# Reshaping a minibinder against a kinesin light chain

The binder covers a largely helical surface of a kinesin light chain from Pleosporales, where exposed hydrophobic side chains lie among asparagines, serines and a glutamine. It is a 76-residue minibinder that meets this surface mainly with its first and fourth helices.

Target sequence: MALYSNGQYKAAEKLDVEVMKARKRVLGDEHPNTLFSMNNLASTYSSQGLWGKAKELQVQVMEARKRVLSDEHPYTLISMNNLAFTLQSQARHEEALALMVHSTQS

Starting binder sequence: MSKKEIALKFLKRVVSHAGDKDAEERLLALLEEGIDGADEEEVLRKARKILERVYPDAADEYENFFRNAIRFAKNN

Structure prediction before any mutation:
Amino acid sequence: MALYSNGQYKAAEKLDVEVMKARKRVLGDEHPNTLFSMNNLASTYSSQGLWGKAKELQVQVMEARKRVLSDEHPYTLISMNNLAFTLQSQARHEEALALMVHSTQS
Amino acid sequence: MSKKEIALKFLKRVVSHAGDKDAEERLLALLEEGIDGADEEEVLRKARKILERVYPDAADEYENFFRNAIRFAKNN
Repeated sequence: MALYSNGQYKAAEKLDVEVMKARKRVLGDEHPNTLFSMNNLASTYSSQGLWGKAKELQVQVMEARKRVLSDEHPYTLISMNNLAFTLQSQARHEEALALMVHSTQS
Repeated sequence: MSKKEIALKFLKRVVSHAGDKDAEERLLALLEEGIDGADEEEVLRKARKILERVYPDAADEYENFFRNAIRFAKNN
């Protein structure tokens, strides 16, 4: 997570991808550090306005955290919020709201 | 329920697990200030200091979550 301050998103993206790939290979797809790397990459895509790519990763992280931790775990809730913001940025407001409302009721 | 209320309840749930009531109250106040139009960079800087203390191994993820919560709730 290195180069955002100078608008060098491509270099940060490349590093994030390399870290994510290495962690998937060594630790597995659902390991907490692998999921952290996927969140970092999703944030990089969000900074570029690449909402579709960000969403793809955020769904995977949220679903893995639901399976491994629980629906109520803080990390799962954080993943839900990140996805809701991405959906809102895609003008999918009803889906974004539903995700957040559901989470606040559990 | 408004987006602001949702964001505040969501933050409360996320940070209450740490058991640090002072940090929880300060973070909730900062989120509300950011939603209400305070400078986002300044709000995030203040929130980051608290998050680094309470969540030293996850501060980046919690800061990004906080930023997204502000932006979600500003109804833009």

All structures and binding outcomes here are predictions, with no measured affinities behind them. Each step is compared with the parent sequence, meaning the best design so far. Substituted residues always belong to the binder, and their partners to the target.

## Step 1: Arg13Lys

Arg13, on helix 1, lies against target Leu77 and Thr104 and hydrogen-bonds to the Ser103 backbone. With lysine here, the design ranks about the same, so the parent sequence stands. Lysine keeps the target's Leu77 and Ser103 and trades Thr104 for hydrogen bonds to Ser106. Either long, basic side chain seems able to do the job.

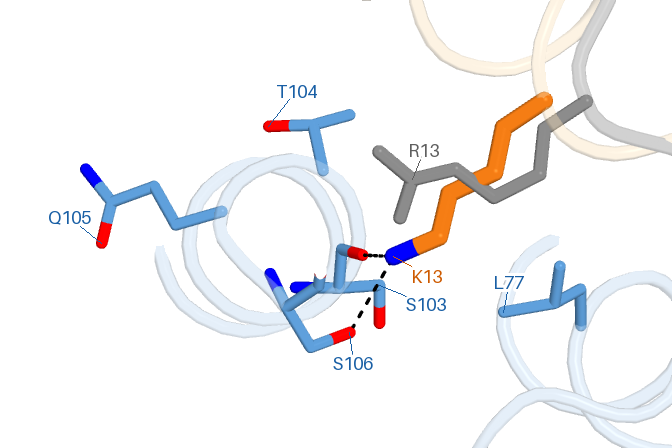
Arg13Lys near target Leu77, Ser103 and Ser106, with the old side chain gray, the new one orange and target residues blue. Each close-up shows one of several predicted models, with close polar atoms joined by dashes; only those that persist from model to model count as bonds in the text.

## Step 2: Glu25Arg

Glu25, on helix 2, has no lasting contact with the target. Reversing its charge leaves predicted binding essentially unchanged and is not adopted. Arginine finds no partner either, which probably explains the indifference.

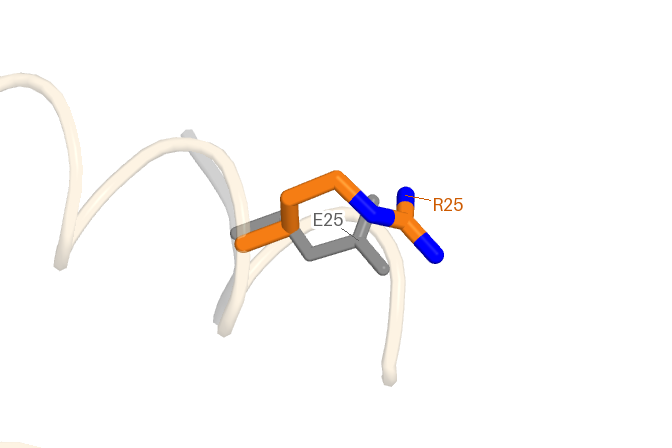
Glu25Arg, with no target residue close enough to draw.

## Step 3: Phe72Val

Phe72, on helix 4, rests against target Gln88, Ala96 and Met100, and a backbone hydrogen bond also links it to Gln88. Valine ranks worse and is dropped. The variant cannot be placed reliably, but so short a side chain plausibly leaves the ring's space unfilled.

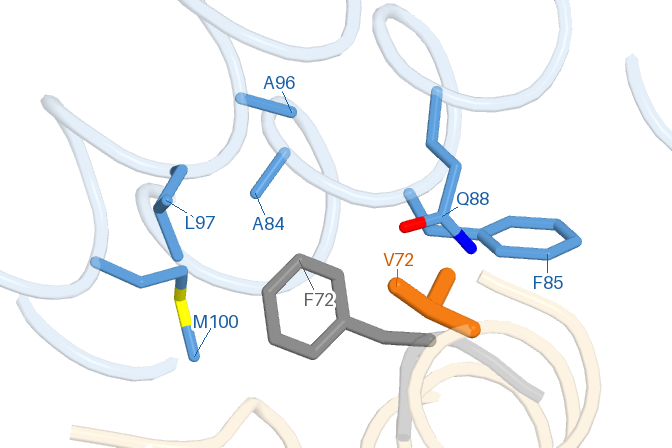
Phe72Val, laid onto the parent's pose, near target Gln88, Ala96 and Met100.

## Step 4: Glu61Phe

Glu61, on helix 4, touches target Phe36 and Ile78, hydrogen-bonds to Asn39 and forms a salt bridge with Arg65. Phenylalanine is predicted to bind more weakly, and glutamate stays. The ring contacts target Phe36, Arg65, Tyr75 and Ile78, but this packing apparently fails to repay the lost polar bonds.

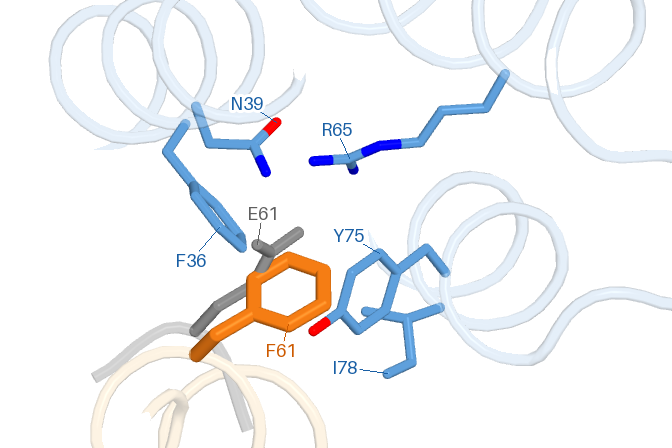
Glu61Phe among target Phe36, Asn39, Arg65, Tyr75 and Ile78.

## Step 5: Ile6Val, Val14Tyr and His17Ile

Along helix 1, Ile6 meets target Met100 and Val101, Val14 meets Leu77 and Ile78, and His17 meets Pro74. The combination is strongly disfavored by the calculation and discarded. No dependable pose emerges. Tyrosine may crowd the space valine occupied, though the three effects cannot be separated.

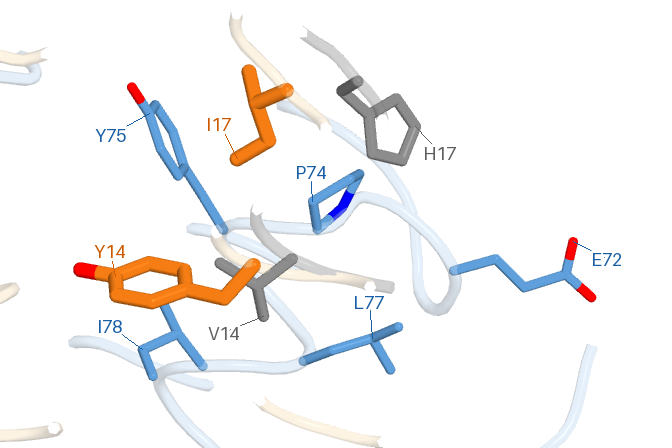
Val14Tyr and His17Ile near target Pro74, Leu77 and Ile78.

## Step 6: Ile6His, Arg13His and Asn68Tyr

Ile6 covers target Met100 and Val101, while Arg13 reaches Leu77, Ser103 and Thr104. On helix 4, Asn68 hydrogen-bonds to target Asn82 and leans on Phe85. This variant ranks far worse and is set aside. Its placement is uncertain, but a polar ring at position 6 and a shorter reach at 13 could both contribute.

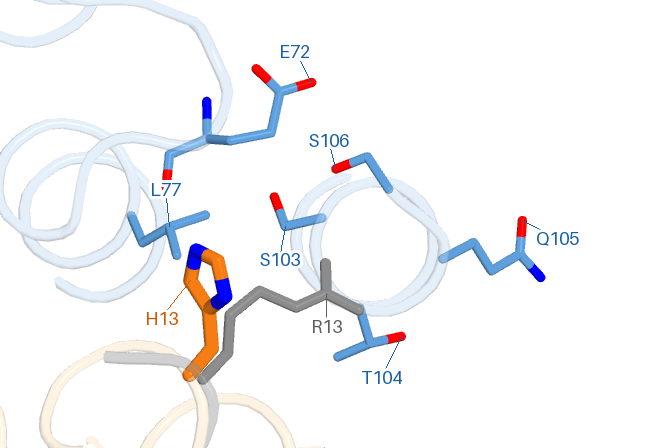
Arg13His, overlaid on the parent's pose, near target Leu77, Ser103 and Thr104.

## Step 7: Glu61Met

Methionine replaces the glutamate that engages target Phe36, Asn39, Arg65 and Ile78. The ranking hardly moves, and the parent sequence is retained. Met61 lies against target Tyr75 and Ile78, with no salt bridge, and binder Asn64 loses its hydrogen bond to target Ser43. The salt bridge therefore looks dispensable, perhaps because a flexible chain can compensate through packing.

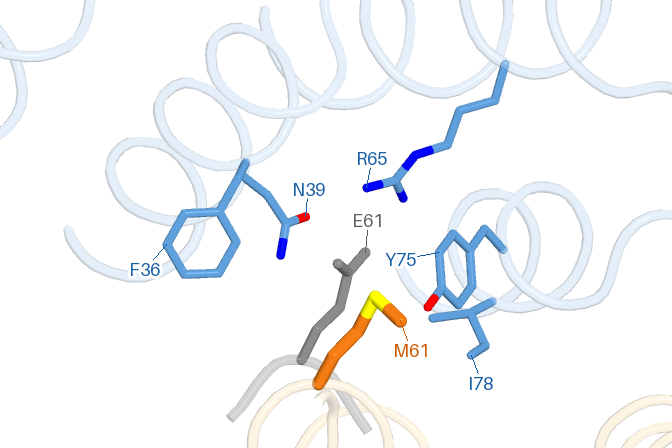
Glu61Met with target Phe36, Asn39, Arg65, Tyr75 and Ile78.

## Step 8: Ile6Ser, Glu61Leu and Phe65Lys

Ile6 sits against target Met100 and Val101, and Glu61 pairs with Arg65. Binder Phe65, on helix 4, contacts target Ile78 and Asn81, with a backbone hydrogen bond to the latter. Predicted binding is far weaker, so none is kept. The model settles on no trustworthy arrangement. Stripping hydrophobic surface from both helices while introducing a charge beside target Ile78 is a plausible cause.

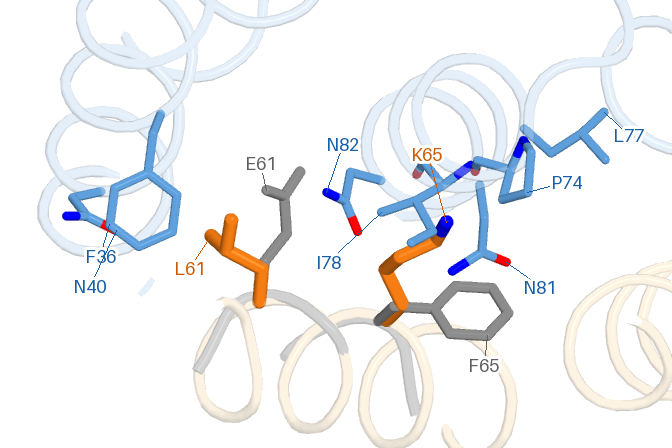
Glu61Leu and Phe65Lys, laid onto the parent's pose, near target Phe36, Ile78 and Asn81.

## Step 9: Glu61Ile

Isoleucine takes the place of Glu61, the partner of target Asn39 and Arg65. It is predicted to destabilize the complex and is not retained. It still touches target Phe36 and Ile78, but the polar bonds disappear, as does the link from binder Asn64 to target Ser43. Since methionine is tolerated and phenylalanine is not, the site may prefer a slender, unbranched chain.

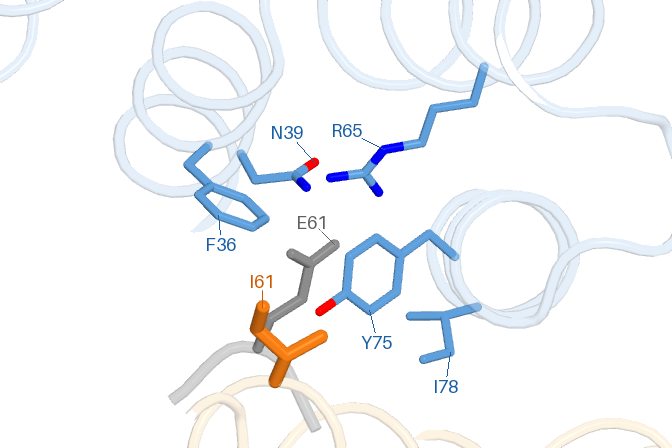
Glu61Ile beside target Phe36, Asn39, Arg65 and Ile78.

## Step 10: Lys3Leu, Asn64His and Asn68Leu

Binder Lys3, Asn64 and Asn68 hydrogen-bond to target Gln88, Ser43 and Asn82, respectively. Together the substitutions rank worse, leaving the parent sequence in place. His64 preserves the bond to target Ser43, but Leu3 only grazes Gln88, and Leu68 rests on Asn82 and Phe85 without hydrogen bonding. Leaving those target amides unpartnered may be the cost.

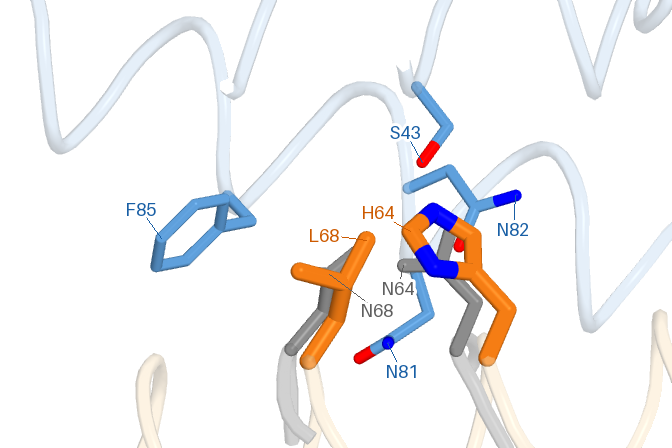
Asn64His and Asn68Leu facing target Ser43, Asn82 and Phe85.

## Step 11: Lys9Arg, Tyr62Phe and Ala69Arg

Lys9, on helix 1, just brushes target Thr104. On helix 4, Tyr62 lies against target Tyr75 and Ile78, and Ala69 is marginally in reach of Asn81. The calculation disfavors the set, which is abandoned. With no reliable pose the cause is open, although arginine is a lot to fit in place of alanine.

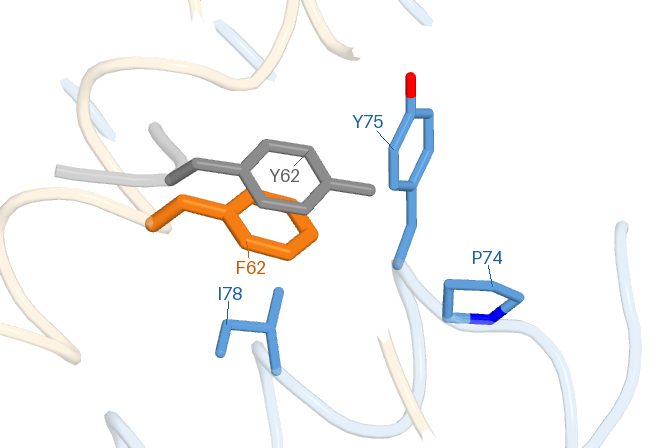
Tyr62Phe near target Pro74, Tyr75 and Ile78.

## Step 12: Ala58Leu

Ala58, in the loop before helix 4, touches target Tyr75. Leucine is predicted to bind more weakly, so alanine remains. The resulting pose is doubtful, but there may be room for only a small side chain against that ring.

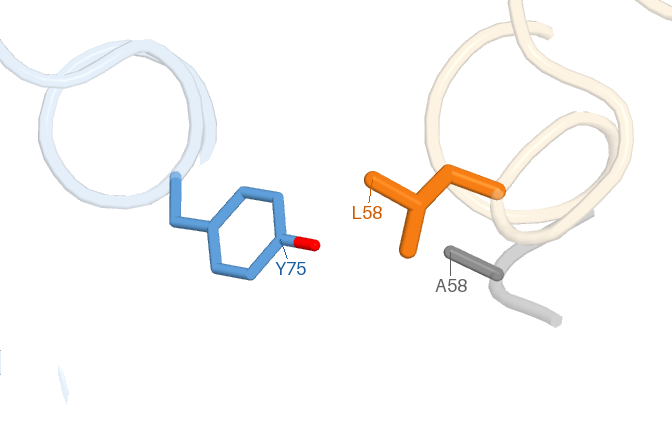
Ala58Leu beside target Tyr75.

## Step 13: Phe10Gln

Phe10, on helix 1, sits among target Leu77, Asn81, Met100, Ser103 and Thr104. Glutamine ranks far better, and this variant becomes the parent sequence. It hydrogen-bonds to target Asn81, Ser103 and the Leu77 backbone while still touching Met100. The gain comes even though binder Asn64, Phe65 and Asn68 lose their hydrogen bonds to target Ser43, Asn81 and Asn82. A smaller, more flexible side chain probably fits this partly polar site better than the ring.

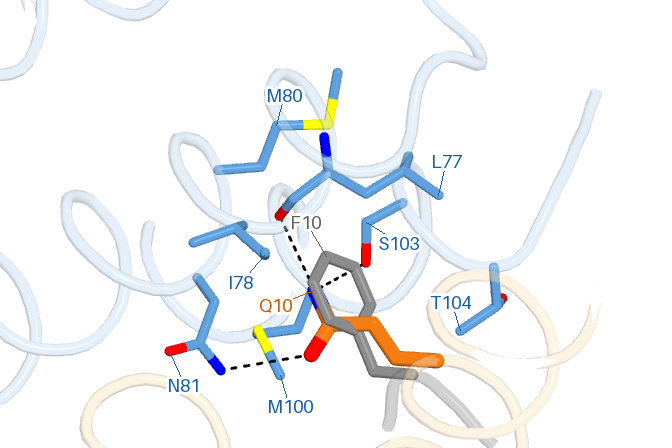
Phe10Gln among target Leu77, Asn81, Met100 and Ser103.

## Step 14: Arg13Phe, Tyr62Trp and Arg71Ala

Arg13 now hydrogen-bonds to the backbone of target Gln105 as well as Ser103. Tyr62 contacts target Tyr75 and Ile78, and Arg71, on helix 4, lies along Phe85. The trio is predicted to destabilize the complex greatly and is rejected. Trp62 keeps the same partners, but Phe13 retains only target Thr104 and Ala71 scarcely reaches Phe85. Those losses likely outweigh new packing between binder Glu61 and target Asn39.

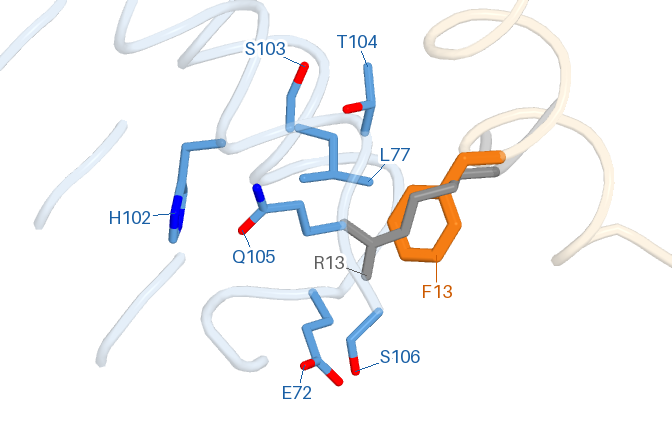
Arg13Phe near target Leu77, Ser103, Thr104 and Gln105.

## Step 15: Val14Arg, Ala58Trp and Asn75Thr

Val14 contacts target Leu77 and Ile78, Ala58 meets Tyr75, and binder Asn75, in the terminal loop, skims Gln88. The result ranks far worse and goes no further. No convincing pose is found. Bulk at position 58 may again be a problem, as may a charge facing hydrophobic residues from position 14.

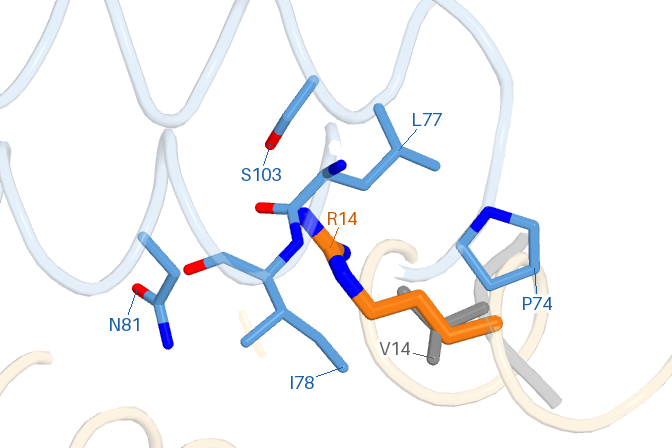
Val14Arg near target Leu77 and Ile78.

## Step 16: Lys3Arg, Gln10Phe and Arg71Glu

In the current parent sequence, Lys3 has only a glancing contact with target Gln88, Gln10 bonds to Leu77, Asn81 and Ser103, and Arg71 lies along Phe85. This variant is predicted to bind far more weakly and is not carried forward. Arg3 and the Glu71 backbone bond to target Gln88, and binder Asn68 regains Asn82, but Phe10 offers packing alone. Given step 13, the returning ring is the likeliest cause, though it is not isolated here.

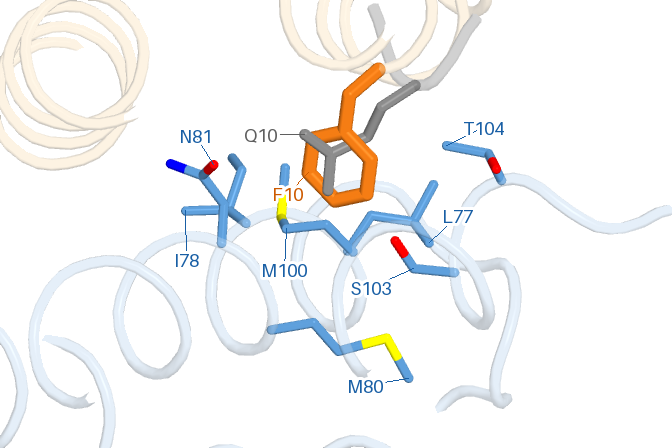
Gln10Phe among target Leu77, Asn81, Met100 and Ser103.

## Step 17: Ile6Thr, Arg13Ser and Phe65Met

Ile6 covers target Met100 and Val101, Arg13 spans Leu77 and the stretch from Ser103 to Gln105, and binder Phe65 meets target Ile78 and Asn81. The calculation strongly disfavors the combination, so the parent sequence holds. Thr6 and Met65 keep their neighbors, with Thr6 adding target Leu97, but Ser13 falls almost out of contact. Binder Gln10 also loses its bonds to target Asn81 and Ser103. A looser hold by helix 1 could explain the drop, despite small gains along helix 4.

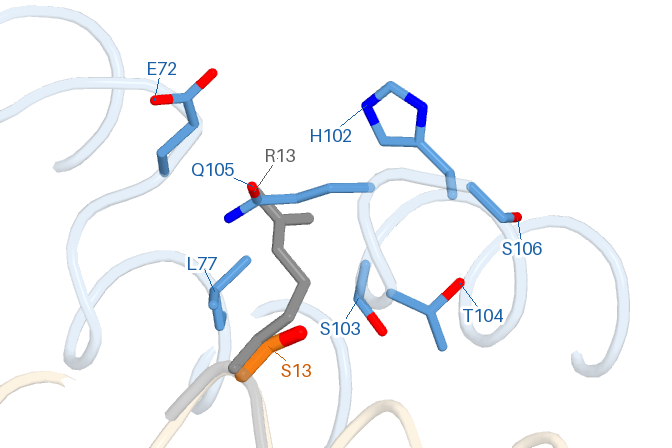
Arg13Ser near target Leu77, Ser103 and Thr104.

## Step 18: Ile6Leu, Gln10Leu and Arg13Lys

On helix 1, Ile6 touches target Met100 and Val101, Gln10 bonds to Leu77, Asn81 and Ser103, and Arg13 holds the backbone of Ser103 and Gln105. The variant is predicted to bind far more tightly and becomes the parent sequence. Leu6 keeps the same partners, Leu10 nestles among target Leu77, Asn81, Met100 and Ser103, and Lys13 bonds to the backbone of Ser103 and Ser106. Binder Asn64, Phe65 and Asn68 recover the hydrogen bonds lost in step 13.

Leucine at position 10 may fill the site without the ring's bulk while letting helix 4 seat well. Arg13Lys alone was neutral in the starting design, which hints at the leucines, but no substitution can be credited individually.

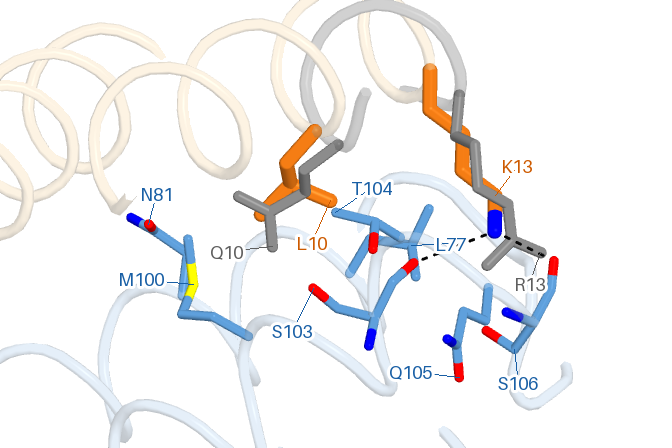
Gln10Leu and Arg13Lys near target Leu77, Asn81, Met100, Ser103 and Ser106.

## The resulting design

The best design is that of step 18, which differs from the start by Ile6Leu, Phe10Leu and Arg13Lys. It ranks far better than the start, and its interface is modelled with confidence.

Final binder sequence: MSKKELALKLLKKVVSHAGDKDAEERLLALLEEGIDGADEEEVLRKARKILERVYPDAADEYENFFRNAIRFAKNN

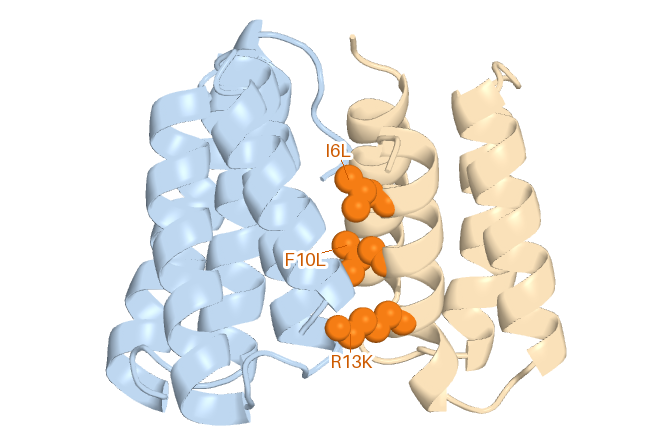
The final complex, with the target pale blue, the binder pale orange and side chains that differ from the start as orange spheres.

## What this target wants from a binder

On helix 1, the predictions favor aliphatic side chains at positions 6 and 14, facing target Met100 and Val101 on one side and Leu77 and Ile78 on the other. Position 10 gives the clearest lesson: a medium-sized side chain is preferred to phenylalanine, whether glutamine or, in the best combination, leucine. Position 13 suits lysine or arginine, long enough to cross target Leu77 and reach the backbone around Ser103.

On helix 4, the favored designs keep aromatic rings at 62 and 65 around target Ile78, and at 72 against Ala96 and Met100. Position 61 accepts glutamate or methionine. Hydrogen-bonding side chains at binder positions 3, 64 and 68 complement target Gln88, Ser43 and Asn82, although the evidence for these, and for the rings at 62 and 65, comes only from combined substitutions.

The single substitutions argue against shrinking binder Phe72, enlarging Ala58, or placing phenylalanine or isoleucine at 61. Less directly, the predictions also discourage polar residues at 6, bulky ones at 14 and short ones at 13.